# Mutating a nanobody against ribonuclease HI

The target was ribonuclease HI from Methanomicrobiales: MSPVLETDGHEDWQVMRGMVLHGYTDGASRGNPGQAACACVLVDTDGKVVATVARVIGIRTNNEAEYQAVIDALNTAGALSATRITVCSDSQLVVRQLRGEYRVRKAHLLELHARVKDLERQFLSVEYRSVGRSDPWIRMADRLCNEALDSANT

The starting binder was a nanobody (VHH): QVQLQESGGGLVQAGGSLRLSCAASGSISSFNIMGWYRQAPGKLRELVAAIFNDGGTNYADSVKGRFTISRDNAKNTVYLQMNSLKAEDTAVYYCNAVRIRRGQLDQYWGQGTQVTVSS

Here is the predicted structure of the unmutated complex.
């Protein structure tokens, strides 16, 4: 024996189990470029929605709006003190660029990509997953985007 | 405030069938999504099936071909038909409903119903 005991590993194990979130993101533009919005739905491991964000972002391309939605998800998750986040998007391009599988060539996207990489540092882990359009939370993020755009036009 | 009440759970032998019902205290036609989640002891809660207001559906891979979600707007009820049940389907099953109004997302949960599949 030992010990005694002390088990700093025990306390480390509990710290490493902190809050885990999934962020479901969508960006939309009416025209490409056009009036754009971004949205995200943050969901915990019990399936409960813990936050939503939806806002207009001015004249942007679709891909710029998608990147802005990721930025909003990471900012919101960080404000909630999440330690791990999986970002889910139906944009294979953005997911592959953020995973390092595709190059980012356009200057506007490079700047947004760099902002995402800076925000990643506040988490123990960040994952990016491509999900289908029939995913329930992706459909809700899409609805939030469209409602933001509809409200701005009235 | 909408209340959701699950029923139809119980003990069933492997290979058997159960039909779960989720009765809402108000109209379900206003919800964008209704669905079922499940949680087995020691595991995270997971989506099982969802039905959208346009009639589209989404299923977890582990239940595709065995489970069917449907709804009856006149009875304000969503159903989960579970066929070819396996021991790994043992869990508490929760009804869930989601709607967005004026940019606000509302989410409602039932209290759950136990499904136990015996070998």
């Amino acid at each position: 024996m030992s010990p005694v005991l002390e088990t700093d590993g025990h306390e480390d194990w509990q710290v490493m189990r902190g809050m885990v979130l999934h962020g479901y993101t969508d960006g939309a533009s009416r025209g490409n470029p056009g009036q754009a919005a971004c949205a995200c739905v943050l969901v915990d491991t019990d399936g409960k929605v813990v936050a939503t964000v939806a806002r207009v972002i001015g004249i942007r391309t679709n891909n710029e709006a998608e990147y802005q939605a990721v930025i909003d998800a990471l900012n919101t998750a960080g404000a909630l003190s999440a330690t791990r986040i999986t970002v889910c998007s139906d944009s294979q391009l953005v997911v592959r660029q953020l995973r390092g599988e595709y190059r980012v060539r356009k200057a506007h996207l490079l700047e947004l990509h760099a902002r995402v990489k800076d925000l990643e540092r506040q988490f123990l882990s960040v994952e990016y997953r491509s999900v289908g359009r029939s995913d329930p939370w992706i459909r809700m993020a899409d609805r939030l985007c469209n409602e933001a755009l509809d409200s701005a036009n009235t | 405030q909408v209340q959701l009440q699950e029923s139809g759970g119980g003990l069933v032998q492997a290979g058997g069938s159960l039909r779960l019902s989720c009765a809402a205290s108000g109209s379900i036609s206003s919800f964008n999504i209704m669905g079922w989640y499940r949680q087995a002891p020691g595991k995270l809660r997971e989506l099982v099936a969802a039905i959208f207001n346009d009639g589209g559906t989404n299923y977890a891979d582990s239940v595709k071909g065995r489970f069917t979600i449907s709804r009856d707007n006149a009875k304000n009820t969503v159903y989960l038909q579970m066929n070819s049940l396996k021991a790994e389907d043992t869990a508490v099953y929760y009804c869930n409903a989601v709607r967005i109004r004026r940019g606000q997302l509302d989410q409602y949960w039932g209290q759950g119903t136990q499904v136990t599949v015996s070998s």

Residues are numbered sequentially along each chain, not by an antibody scheme. Every structure and every effect on binding described here was computed rather than measured.

The site centred on a helical stretch of the target bearing P136, W137, R139, M140, R143, L144 and E147, a mix of hydrophobic and charged side chains. Beside it lay the target's strand residues V41 and T52 and its loop segments T45 to V49 and R133 to D135. The starting nanobody met this surface with all three CDR loops and part of its framework. It served as the first running best, and each variant was built from, and compared with, the running best of the moment.

## F52E

The CDR2 mutation F52E was predicted to impair binding severely, and it was dropped. The binder's F52 had rested against target P136 and R139, whereas the variant could not be placed reliably on the target. Glutamate might seem a natural partner for arginine, but losing the nonpolar surface beside the proline probably outweighed any attraction.

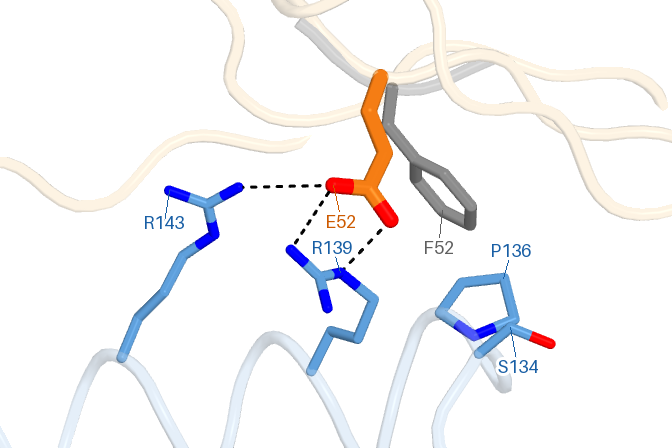
F52E beside target S134, P136, R139 and R143, with the old side chain in gray, the new one in orange and target residues in blue. Here and below, any dashes link polar atoms that lie close in one sampled model; the description keeps to bonds found in a majority of the models.

## I100V and R101K

With I100V and R101K in CDR3, the modelled interaction got weaker, so neither was kept. Valine touched target M140, R143 and L144 just as isoleucine had, and neither residue at binder position 101 made a lasting contact. The contacts did not explain the decline.

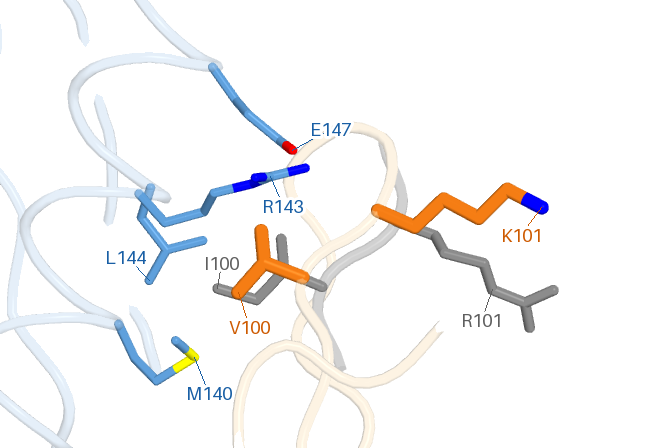
I100V and R101K with target M140, R143, L144 and E147.

## F52L and I100V

Pairing F52L in CDR2 with I100V in CDR3 was predicted to weaken binding, leaving the running best unchanged. The binder's L52 kept target R139 but lost P136, while V100 kept target R143 and L144 but lost M140.

Elsewhere, binder L47 left target P136 and binder N58 lost its hydrogen bonds to target S134, although binder Y37 gained a contact with target G47. Together, the smaller side chains seem to have loosened the fit along the helix in this design.

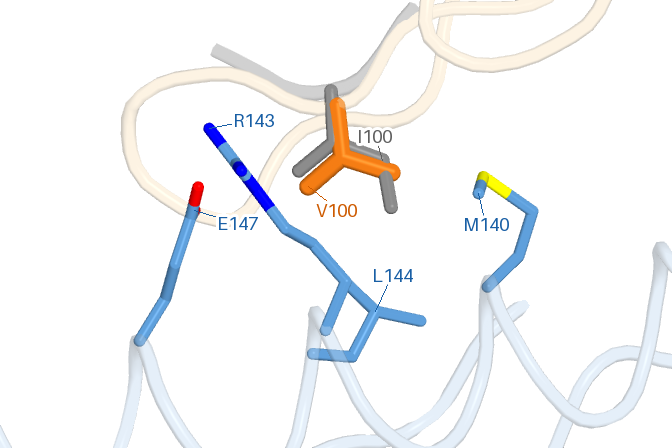
I100V among target M140, R143, L144 and E147.

## I33A and V98L

The variant carrying I33A in CDR1 and V98L in CDR3 was predicted to improve binding and became the running best. The binder's I33 had lain against target P136 and M140, while alanine only grazed M140. L98 retained valine's contacts with target W137 and M140. Binder Q107 settled against target K48 and V49, giving up a hydrogen bond to the backbone of target G47.

One side chain shrank and another grew around the same methionine, which may have made a better hydrophobic fit. Neither mutation was tested alone.

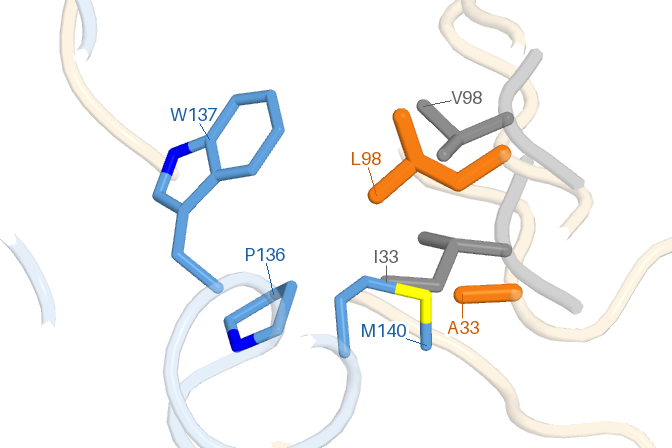
V98L and I33A beside target P136, W137 and M140.

## F52V and L105I

After F52V in CDR2 and L105I in CDR3, the modelled interaction got much weaker, and both were discarded. Binder F52 had contacted target P136 and R139, and binder L105 had nestled among target V41, V49, T52 and M140. No dependable complex emerged for the variant. Both replacements stayed hydrophobic but branched closer to the backbone, so shape may have been the problem at either site.

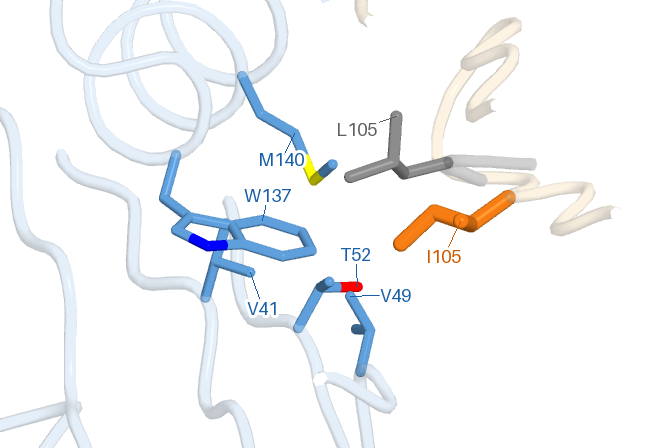
L105I among target V41, V49, T52, W137 and M140.

## L98Q and G103L

The CDR3 mutations L98Q and G103L were predicted to weaken binding greatly and were not retained. Binder L98 had covered target W137 and M140, and the backbone of binder G103 had hydrogen-bonded to target E147. The variant's position was uncertain. A polar amide may have suited the hydrophobic patch poorly, or leucine may have prevented a loop shape that glycine allowed.

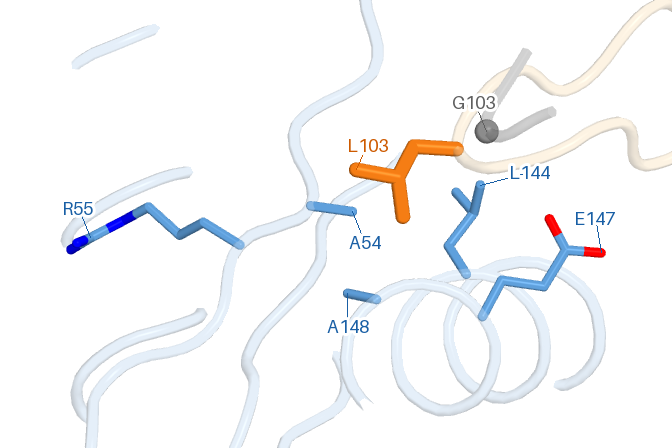
G103L, overlaid on the earlier design's pose, near target A54, R55, L144, E147 and A148.

## L98V and G103Q

Combining L98V with G103Q made the modelled interaction far weaker, so the running best stood. With no reliable model of the complex, the fate of the contacts with target W137, M140 and E147 was unknown. Valine had occupied binder position 98 at the start, but alongside I33, and with A33 it may have left a gap. Losing the flexible glycine was an equally plausible cause.

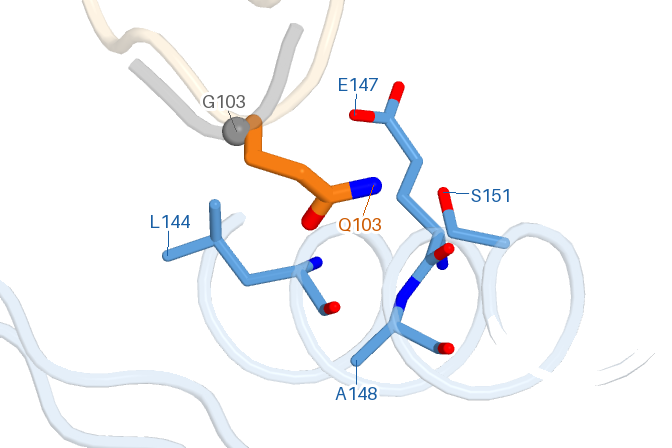
G103Q, superimposed on the earlier design's pose, near target L144, E147, A148 and S151.

## N58D and I100V

N58D in CDR2, together with I100V, was predicted to impair binding sharply, and the pair was set aside. Binder N58 had touched target S134 and hydrogen-bonded to its side chain and backbone, while binder I100 had met target M140, R143 and L144. The variant found no convincing placement. Aspartate lacks asparagine's hydrogen-bond donor, which may have mattered, though its effect could not be separated from that of I100V.

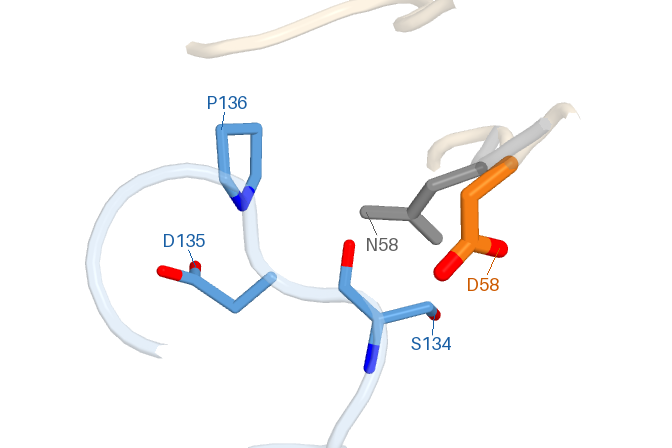
N58D, laid onto the earlier design's pose, beside target S134, D135 and P136.

## D54Y

The single CDR2 mutation D54Y left the modelled interaction much weaker and was rejected. Binder D54 had formed a salt bridge with target R139, and without it no bound arrangement could be trusted. Loss of the charge pair was a likely cause, perhaps compounded by the bulk of tyrosine.

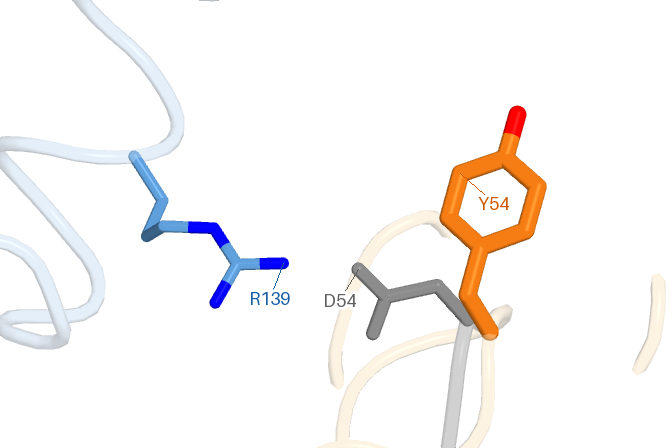
D54Y, overlaid on the earlier design's pose, next to target R139.

## F52P and L105F

F52P and L105F were jointly predicted to weaken binding by a wide margin, and neither was carried forward. Binder F52 had covered target P136 and R139, and binder L105 had reached target V41, V49, T52 and M140. The new contacts could not be established. Proline may have distorted CDR2, or the rigid phenyl ring may have crowded the space that leucine filled.

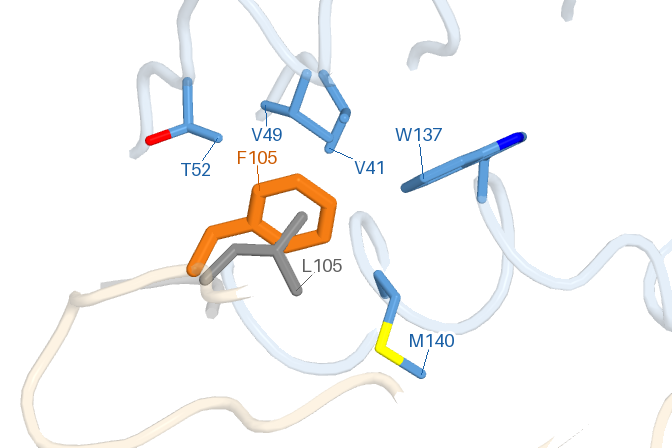
L105F, placed in the earlier design's pose, among target V41, V49, T52, W137 and M140.

## T57S and I100Y

When T57S in CDR2 accompanied I100Y in CDR3, the modelled interaction got far weaker, and the variant was dropped. It had no well-defined binding mode. Binder T57 had made no persistent contact, whereas I100 had sat against target M140, R143 and L144. That made the large tyrosine the likelier cause.

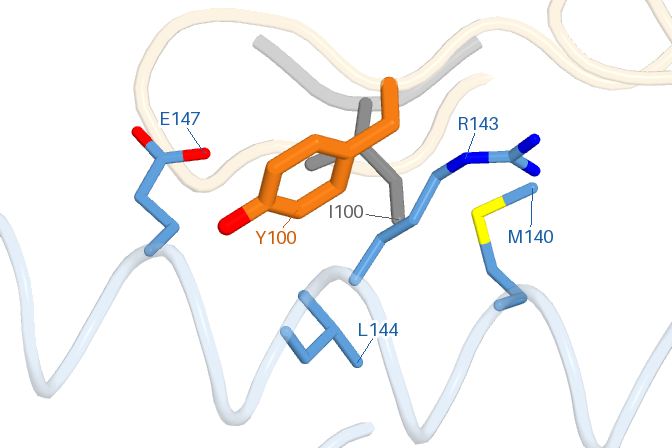
I100Y with target M140, R143, L144 and E147.

## I100F

On its own, I100F was predicted to impair binding heavily, so isoleucine stayed. Its fit against target M140, R143 and L144 gave way to an uncertain complex. Because phenylalanine has no hydroxyl and nothing else changed, this suggested that an aromatic ring was itself a poor match for binder position 100.

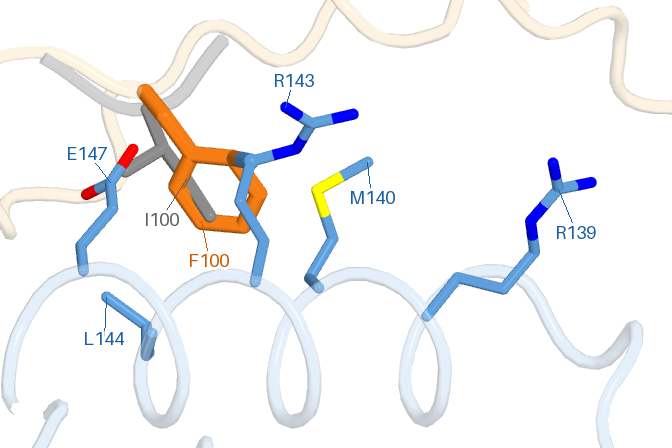
I100F beside target R139, M140, R143, L144 and E147.

## N32D

The CDR1 mutation N32D was predicted to strengthen binding, and it joined I33A and V98L in the running best. The binder's D32 preserved asparagine's contact with target M140 and added a salt bridge to target R143. Aspartate is nearly the same size as asparagine, so the gain probably came from adding a complementary charge without disturbing the fit.

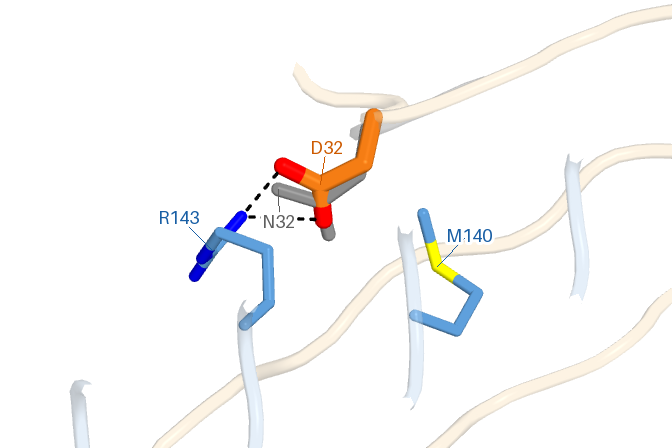
N32D next to target M140 and R143.

## L98Y and I100Q

With L98Y and I100Q in CDR3, the modelled interaction became much weaker, and the running best was retained. Between them, binder L98 and I100 had covered target W137, M140, R143 and L144. The variant could not be positioned with confidence. Tyrosine may have been too large for this mostly nonpolar surface, glutamine too polar, or both.

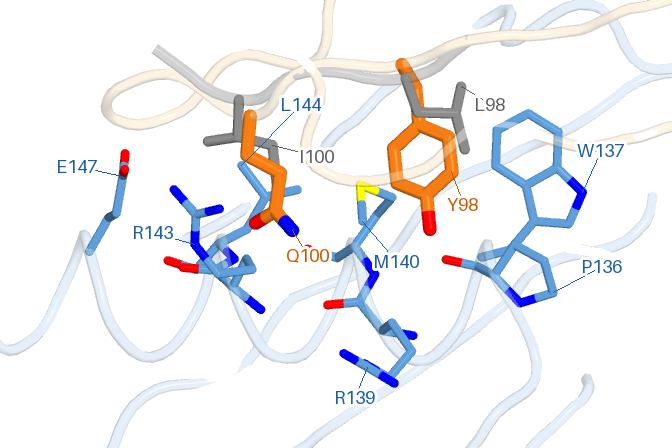
I100Q and L98Y, overlaid on the earlier design's pose, with target P136, W137, R139, M140, R143, L144 and E147.

## D32P and Q107P

Introducing D32P in CDR1 and Q107P in CDR3 was predicted to impair binding drastically, and neither was kept. Binder D32 had touched target M140 and paired with R143, while binder Q107 had lain along target K48 and V49, hydrogen-bonding to the latter's backbone. No credible complex was obtained. Proline can supply neither the charge nor the hydrogen-bond donor, and it may also have bent either loop.

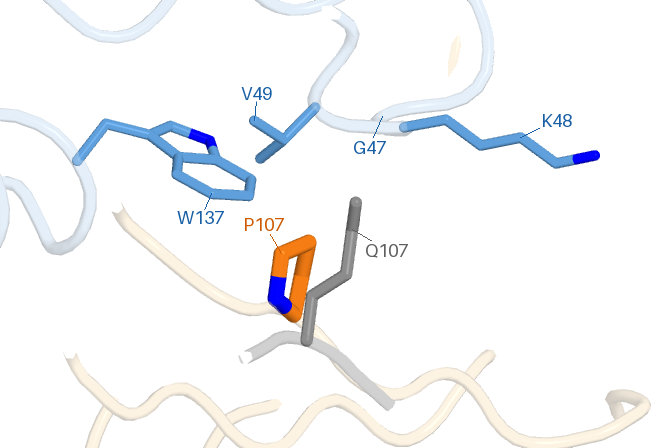
Q107P, superimposed on the earlier design's pose, near target G47, K48, V49 and W137.

## I100Q and Q107M

The CDR3 pair I100Q and Q107M gave a far weaker modelled interaction and was discarded. Binder I100 had contacted target M140, R143 and L144, and binder Q107 target K48 and V49, but the variant's placement was unresolved. Glutamine may have been too polar for the helix face, while methionine's side chain could not hydrogen-bond to the target loop as an amide can.

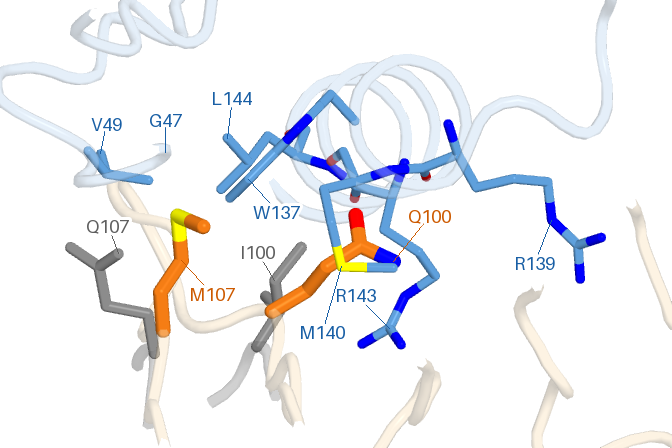
I100Q and Q107M, laid onto the earlier design's pose, with target G47, V49, W137, R139, M140, R143 and L144.

## F52L and I100V alongside D32, A33 and L98

Applied to the updated running best, F52L and I100V were predicted to improve binding, and both were kept. Binder L52 held on to target R139 and exchanged P136 for S134. Binder V100 retained target M140, R143 and L144, reached E147, and hydrogen-bonded through its backbone to R143.

Elsewhere, binder D32 leaned against target R143, binder A50 met target P136, and binder Y37 hydrogen-bonded to target W137. Hydrogen bonds were lost between binder Q39 and target D46, between the backbones of binder R45 and target T45, and between binder N58 and the backbone of target S134.

The same pair had been predicted to weaken binding in the starting nanobody, so its effect depended on one or more of N32D, I33A and V98L. These may have let the smaller side chains settle differently against the helix.

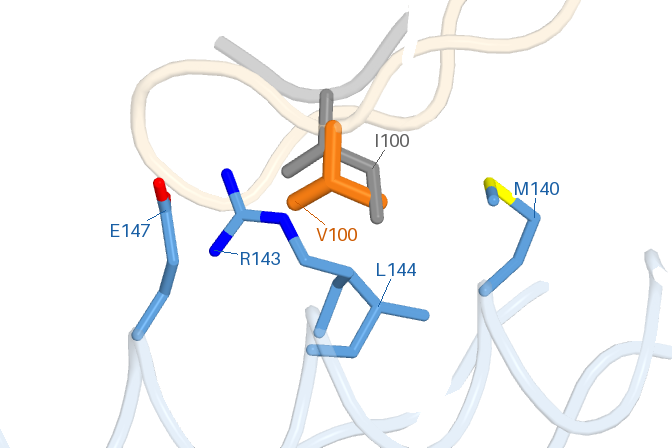
I100V against target M140, R143, L144 and E147.

## The final design

The best design overall carried N32D, I33A, F52L, V98L and I100V: QVQLQESGGGLVQAGGSLRLSCAASGSISSFDAMGWYRQAPGKLRELVAAILNDGGTNYADSVKGRFTISRDNAKNTVYLQMNSLKAEDTAVYYCNALRVRRGQLDQYWGQGTQVTVSS

Its modelled interaction was far stronger than that of the starting nanobody, and its interface was predicted with confidence.

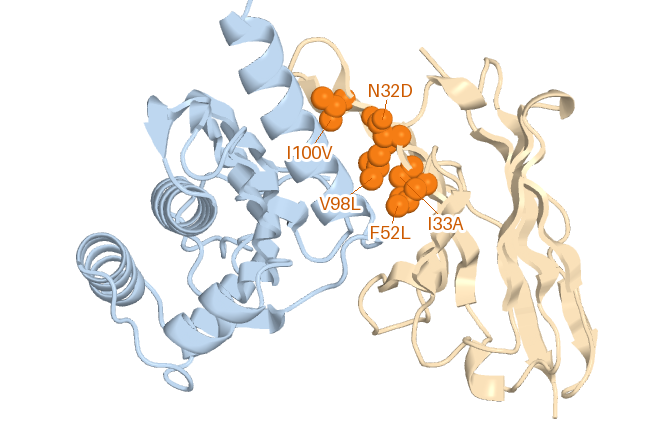
The whole final complex, with the target in pale blue, the binder in pale orange and side chains that differ from the start as orange spheres.

## What this target wants from a binder

The predictions favored an aliphatic centre around target M140. Binder L98 covered it together with W137, V100 together with L144, and L105 together with V41 and T52. A small alanine at binder position 33 did well in combination with L98. Leucine at 52 and valine at 100 were favored as a pair, but only once the other retained mutations were present.

Around that centre, the predictions favored aspartates at binder positions 32 and 54, facing target R143 and R139 respectively. Hydrogen bonds completed the rim, linking binder N58 and the T57 backbone to target S134, binder Y37 to target W137, and the backbones of binder R102 and G103 to target E147. Binder L44, R45, Q107 and W109 lined the target loop from T45 to V49.

By these predictions, the clearest things to avoid in the binder were glutamate at 52, tyrosine in place of D54 and an aromatic ring at 100. Variants that put polar residues at 98 or 100, introduced prolines, or replaced N58, G103, L105 or Q107 also fared poorly, although those mutations were seen only in pairs and could not be blamed individually.